# Mutating a minibinder against a Paraburkholderia hospita integrase

The binder covered one face of the first helix in the target sequence, from a Paraburkholderia hospita integrase. This surface ran from a nonpolar stretch of methionine, leucine and alanine into a cluster of arginines, with later parts of the chain alongside. All structures and binding effects described here were computed, and none was measured.

Target sequence: MSTSLTKALAAARQRGRDRAIAVFNQPDNLRLEDAAAYAYIEPAIIDAARERGEVYALVSPTRPRELRYPRWQFDAPAGRLAAALRPFVHARKNCFVIHHFMLHVQTTASGPTSMQIILDTNANIDALIQLAIGYMHADQGAS

Starting binder, 82 residues: SKELLKELDDFSNMKESDNQEIVKELYKDIKKILKKEVKETGNPIVKNTLKSIEKVEEGPNMWEQIKTILIKYIKDMEKQSQ

Here is the predicted structure of the unmutated complex.
Amino acid sequence: MSTSLTKALAAARQRGRDRAIAVFNQPDNLRLEDAAAYAYIEPAIIDAARERGEVYALVSPTRPRELRYPRWQFDAPAGRLAAALRPFVHARKNCFVIHHFMLHVQTTASGPTSMQIILDTNANIDALIQLAIGYMHADQGAS
Amino acid sequence: SKELLKELDDFSNMKESDNQEIVKELYKDIKKILKKEVKETGNPIVKNTLKSIEKVEEGPNMWEQIKTILIKYIKDMEKQSQ
Repeated sequence: MSTSLTKALAAARQRGRDRAIAVFNQPDNLRLEDAAAYAYIEPAIIDAARERGEVYALVSPTRPRELRYPRWQFDAPAGRLAAALRPFVHARKNCFVIHHFMLHVQTTASGPTSMQIILDTNANIDALIQLAIGYMHADQGAS
Repeated sequence: SKELLKELDDFSNMKESDNQEIVKELYKDIKKILKKEVKETGNPIVKNTLKSIEKVEEGPNMWEQIKTILIKYIKDMEKQSQ
């Protein structure tokens, strides 16, 4: 029985890695030079913004020095994106957790995703920031 | 056992534990394994572990609930073998 539980956990971990590899390799997730070309920004500026937590990059699950930048970030107003990222950066959250929150988490049922709210300058960013804070606290467990 | 405890730590550290679909799939597998063991052995530690697992609620802390229950299971099984 202990062996069966161990195997189930190992299989789940491998499924998670496989999904992360698949996400990393999606064509919308750009190498630095391609992100720079898309955004009309020098690569060093994007790299500095990542270090400051103003954009996020996906880290390759197999080659930890390799980065990809989700393209949608460069269509967003920098202040809105940075504000939405701050809770995750402060908590030093995994890049795939951040990415999932941005692409798939909604503030209301059937409502816009986090990314859609960030991209829409007329949308209320404060509700999204509170959702991100709540998302962070639930991830850490009790209370 | 030490192997199970290591796998709990590895899964928790691999941030894929934040993926709701991965955790839901794992939850189903864990329930199936525990139900089989209750039927085969009747072990009261396994039975209590299954009851706790069945109370786990979907949500952002689903993995932490599962991890806590399985750590207790490991401790109870080690105590039984002493």

Each variant was made from the best design so far, called the template, and compared with it.

## L26->Y + E37->R

L26->Y + E37->R was predicted to be damaging. Binder L26, in helix 2, lay against target A8, L9 and A12. Tyrosine kept these contacts and hydrogen-bonded to the target's L5 backbone, while binder residue 37 still touched target M1. The binder shifted, perhaps to accommodate the ring, although neither mutation was tested alone.

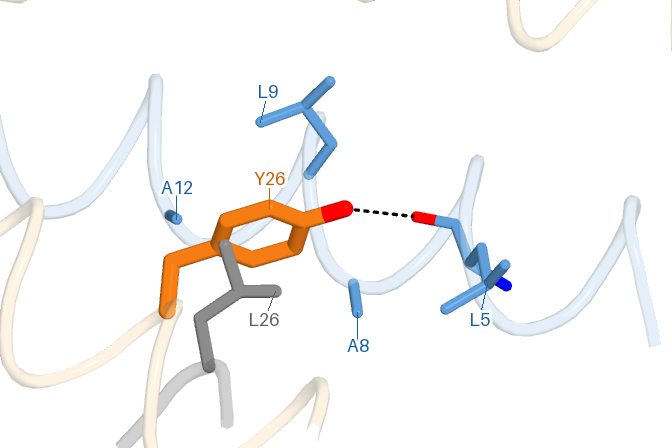
L26->Y, with the old side chain gray, the new one orange, and target L5, A8, L9 and A12 blue. Here and below, any dashes link polar atoms that lie close in one sampled model; the text goes by what most predictions agree on, which may be fewer bonds.

## E16->T + L26->V

The pair E16->T + L26->V was predicted to be tolerated, leaving the template unchanged. In the binder loop after helix 1, threonine only grazed target G16, where glutamate had rested. Valine lost target A8 but retained L9 and A12, suggesting that a smaller nonpolar side chain could serve here.

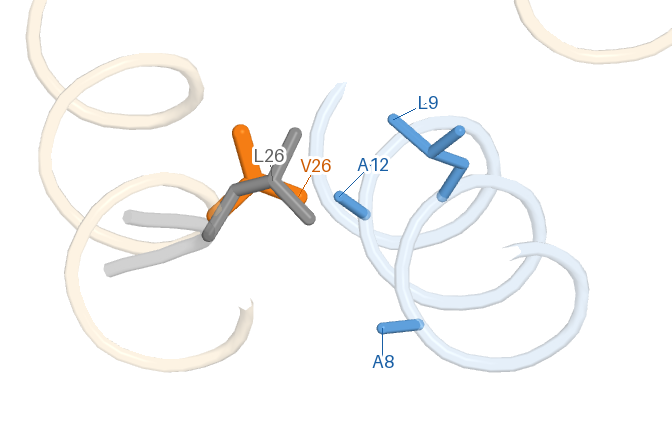
L26->V beside target A8, L9 and A12.

## M14->S + E64->Q

The calculation favored M14->S + E64->Q, which became the template. Serine kept the loop's contact with target R13, while glutamine in helix 4 largely withdrew from target G141. Binder E16 gained contact with target R13 and a hydrogen bond to the R17 backbone, and binder K15 no longer sat near the like-charged target K93. The benefit may have been indirect and cannot be assigned to either mutation.

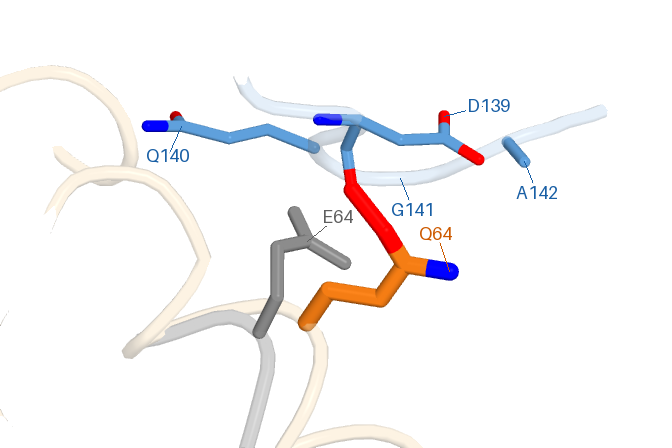
E64->Q beside target D139, Q140, G141 and A142.

## S1->R + E7->Y

S1->R + E7->Y was strongly disfavored by the calculation. Binder residue 1 only brushed target S2 in either form. In helix 1, tyrosine preserved contact with target T6, L9 and A10 but gave up the salt bridge to R13. The binder moved, separating its L8 and F11 from target L9, so disturbed nonpolar packing may have added to the cost.

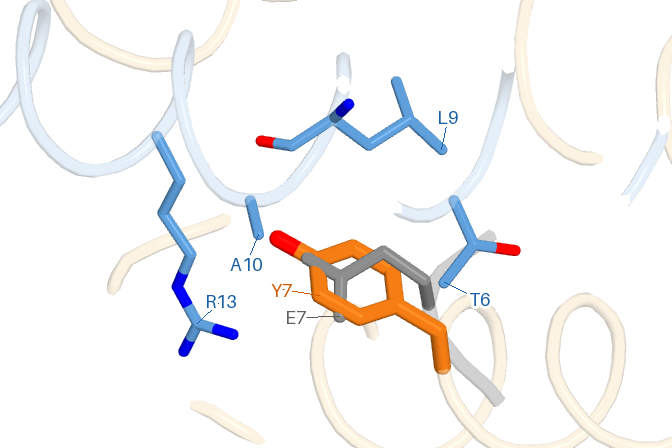
E7->Y beside target T6, L9, A10 and R13.

## E7->L + F11->N

Together, E7->L + F11->N were predicted to be severely damaging. Leucine lost target A10 and the salt bridge to R13. Binder F11 had covered target L9, A12 and R13, whereas the small, polar asparagine scarcely reached the surface. Helix 1 thus lost charge pairing and nonpolar packing at once, and either could have mattered.

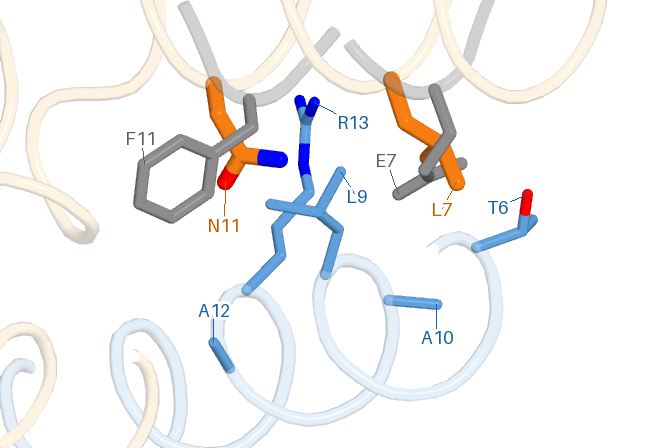
E7->L + F11->N beside target T6, L9, A10, A12 and R13.

## F11->N + L26->V

The calculation heavily disfavored F11->N + L26->V. Asparagine touched target L9 and R13 and hydrogen-bonded to the L9 backbone but lost A12, while valine retained only A12. Because L26->V had been tolerated in another pairing, removal of the aromatic ring was the likelier cause.

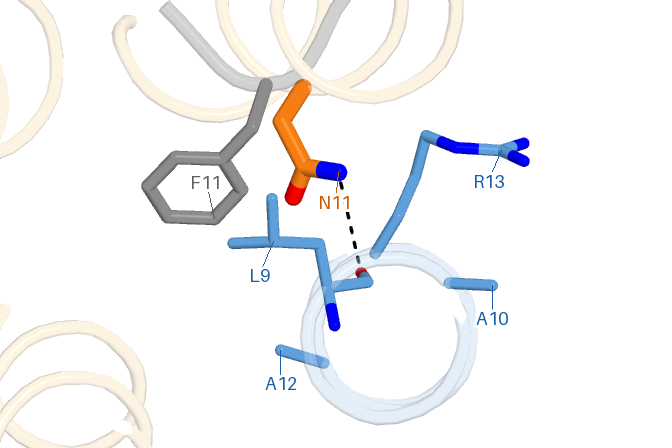
F11->N beside target L9, A10, A12 and R13.

## I22->V + L26->K

I22->V + L26->K was predicted to be highly damaging, and the binder could not be placed reliably on the target. In the template, I22 of helix 2 had touched target A12, R15, G16 and R19. Shortening it may have loosened that fit, and lysine at position 26 would have brought a charge against nonpolar residues, but the new contacts were unknown.

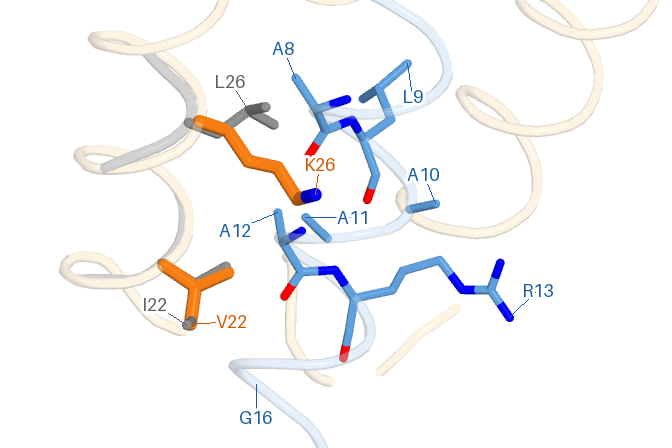
I22->V + L26->K laid onto the template's pose, near target A8, L9, A12 and G16.

## K35->E

K35->E was predicted to be tolerated and was not carried forward. Neither side chain at this helix 2 position made lasting contact with the target, which probably explains why reversing the charge mattered so little.

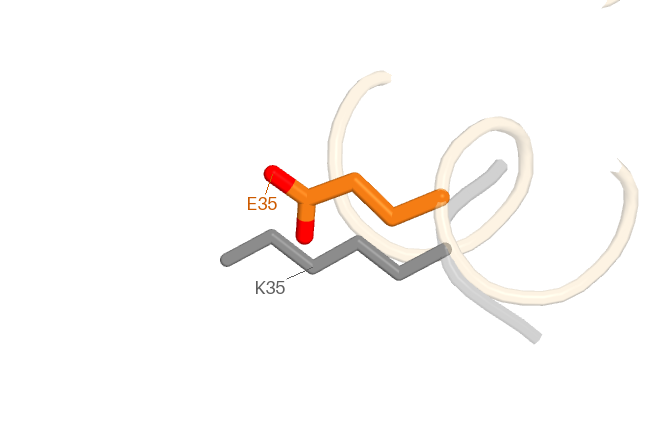
K35->E, with no target residue close enough to draw.

## K15->P + D18->K

The loop mutations K15->P + D18->K were predicted to be advantageous and entered the template. Proline stayed against target N94 but lost the backbone hydrogen bond to it. Binder K18 kept contact with target V97, added packing and backbone hydrogen bonds with Y135, and formed a salt bridge with D139. A positive charge plausibly suited this acidic neighbor better, though proline may also have helped by stiffening the loop.

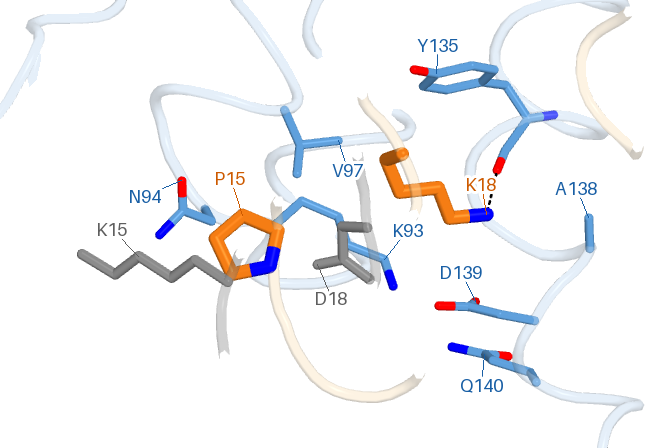
K15->P + D18->K near target N94, V97, Y135 and D139.

## D10->K

The calculation was indifferent to D10->K, so the template kept aspartate. Lysine in helix 1 still lay against target R13, but a salt bridge gave way to neighboring like charges. That bridge apparently contributed little, as can happen when water screens a charge pair.

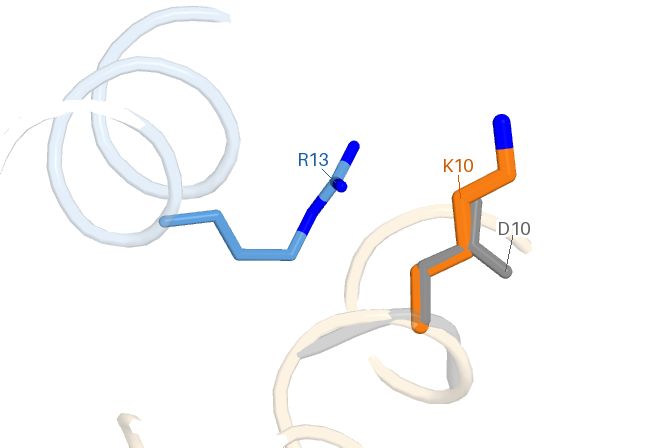
D10->K beside target R13.

## E25->D

E25->D was predicted to be severely damaging. From helix 2, glutamate had formed salt bridges with target R15 and R19. Aspartate, one methylene shorter, formed neither and hardly reached R15. Binder I22 also lost target R15, and binder V46 lost target M1. With the charge unchanged, this single mutation pointed to the importance of reach.

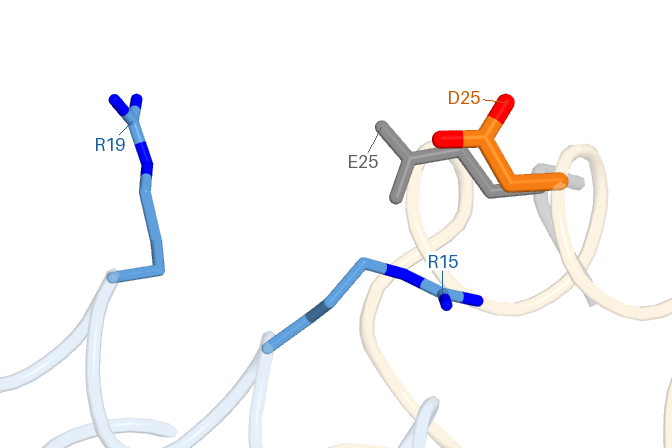
E25->D beside target R15 and R19.

## L8->M + D10->W

In helix 1, L8->M + D10->W was strongly disfavored by the calculation. Methionine still touched target L9, and tryptophan lay against target R13 without the salt bridge. Since D10->K had shed that bridge harmlessly, the contacts did not explain this result.

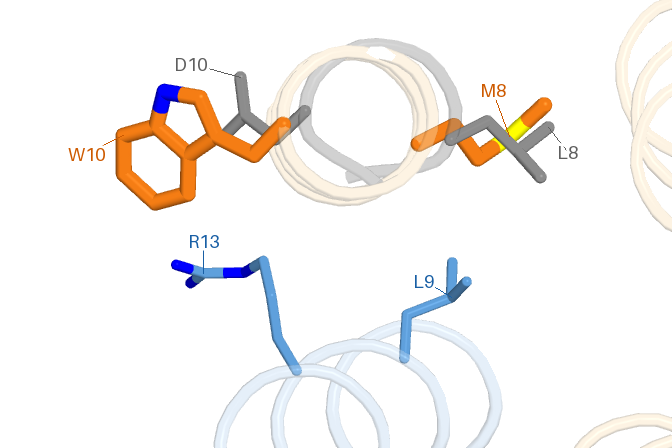
L8->M + D10->W beside target L9 and R13.

## E16->Y

E16->Y was favored by the calculation and joined the template. The loop glutamate had touched target R13 and G16 and hydrogen-bonded to the R17 backbone. Tyrosine lost that bond but packed against R13, G16 and R17. Glycine leaves an open patch on a helix, and a flat ring probably fitted well there between the arginine side chains.

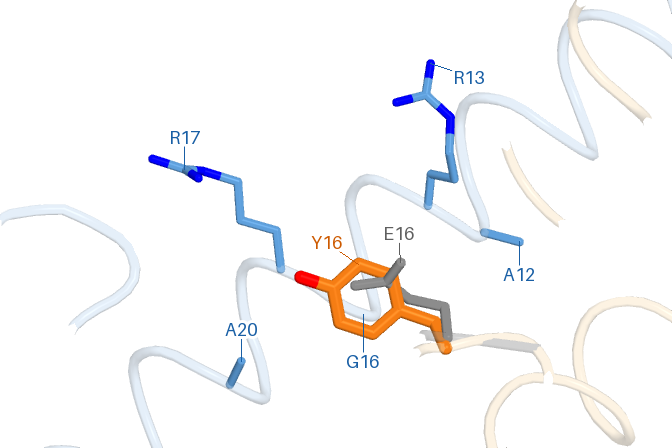
E16->Y beside target R13, G16 and R17.

## S14->P + D29->H

S14->P + D29->H was predicted to be very damaging. Loop residue 14 exchanged target R13 for V97, while histidine in helix 2 touched target A8 in place of aspartate's salt bridge to R15. Hydrogen bonds from binder K18 to target Y135 and from binder Q20 to target H100 also vanished. Proline may have distorted the loop, but the lost charge pair could equally have contributed.

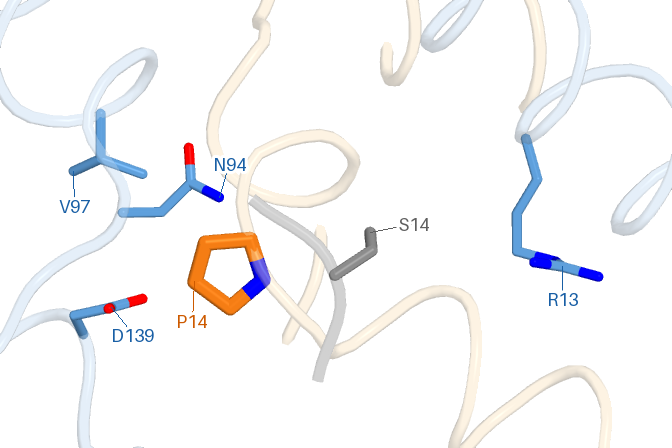
S14->P near target R13, N94, V97 and D139.

## L26->M + T68->Y

The calculation disfavored L26->M + T68->Y. Methionine kept target L9 and A12 but lost A8, and binder residue 68 in helix 4 had no stable target contact in either form. Losing A8 had been tolerated with valine, so the cost may have lain elsewhere: binder F11 parted from target L9, and binder Q20 lost its hydrogen bond to target H100.

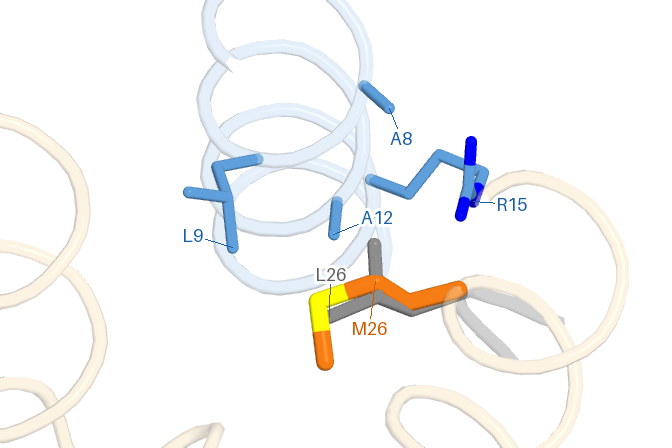
L26->M beside target A8, L9, A12 and R15.

## E3->Q + F11->Y

E3->Q + F11->Y was predicted to be damaging. In helix 1, glutamine made fuller contact with target T6, and tyrosine retained phenylalanine's contacts with target L9, A12 and R13. Farther away, binder K18 lost its salt bridge to target D139. That loss, or a hydroxyl in a nonpolar setting, may have been responsible.

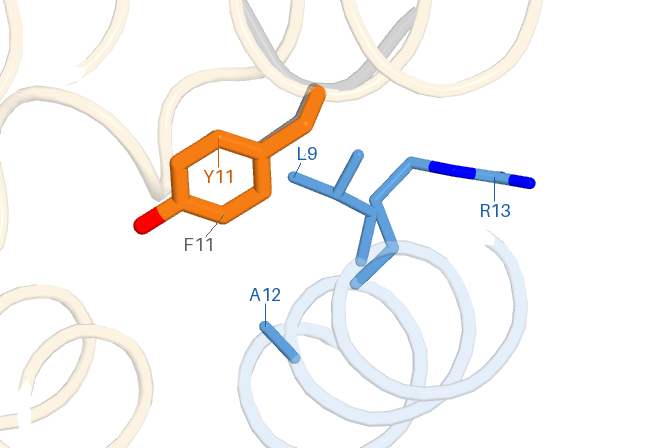
F11->Y beside target L9, A12 and R13.

## What this target wants from a binder

The best design carried M14->S + K15->P + E16->Y + D18->K + E64->Q. The calculation strongly favored it over the start, and its interface was modelled with confidence.

Its sequence: SKELLKELDDFSNSPYSKNQEIVKELYKDIKKILKKEVKETGNPIVKNTLKSIEKVEEGPNMWQQIKTILIKYIKDMEKQSQ

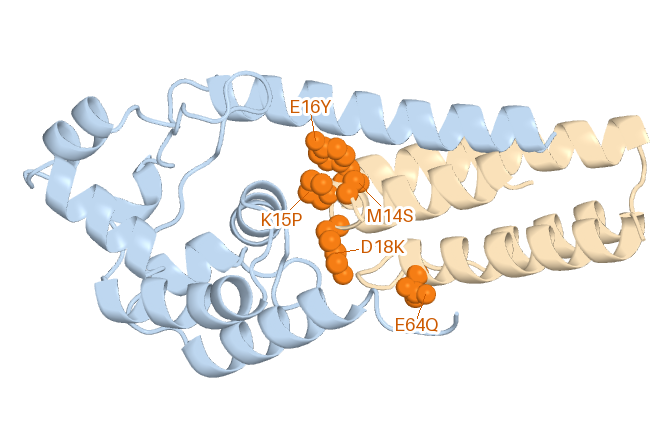
The whole final complex, with the target pale blue, the binder pale orange and the mutated side chains as orange spheres.

The predictions favored a nonpolar center, with binder F11, I22 and L26 covering the target helix around L9 and A12. Phenylalanine was preferred at binder position 11, and leucine or possibly valine at 26. Around this center, they favored glutamate at 25, long enough to reach target R15 and R19. Binder E7 and D29 also paired with target arginines, though their value was inferred only from double mutations. In the binder loop, the predictions favored tyrosine at 16 over target G16, and P15 together with K18, which reached target Y135 and D139.

The predictions argued most clearly against shortening binder E25. With less certainty, because these mutations came in pairs, they argued against removing the acids at 7 and 29, adding polarity at 11, placing proline at 14, or putting a charge or large ring at 26.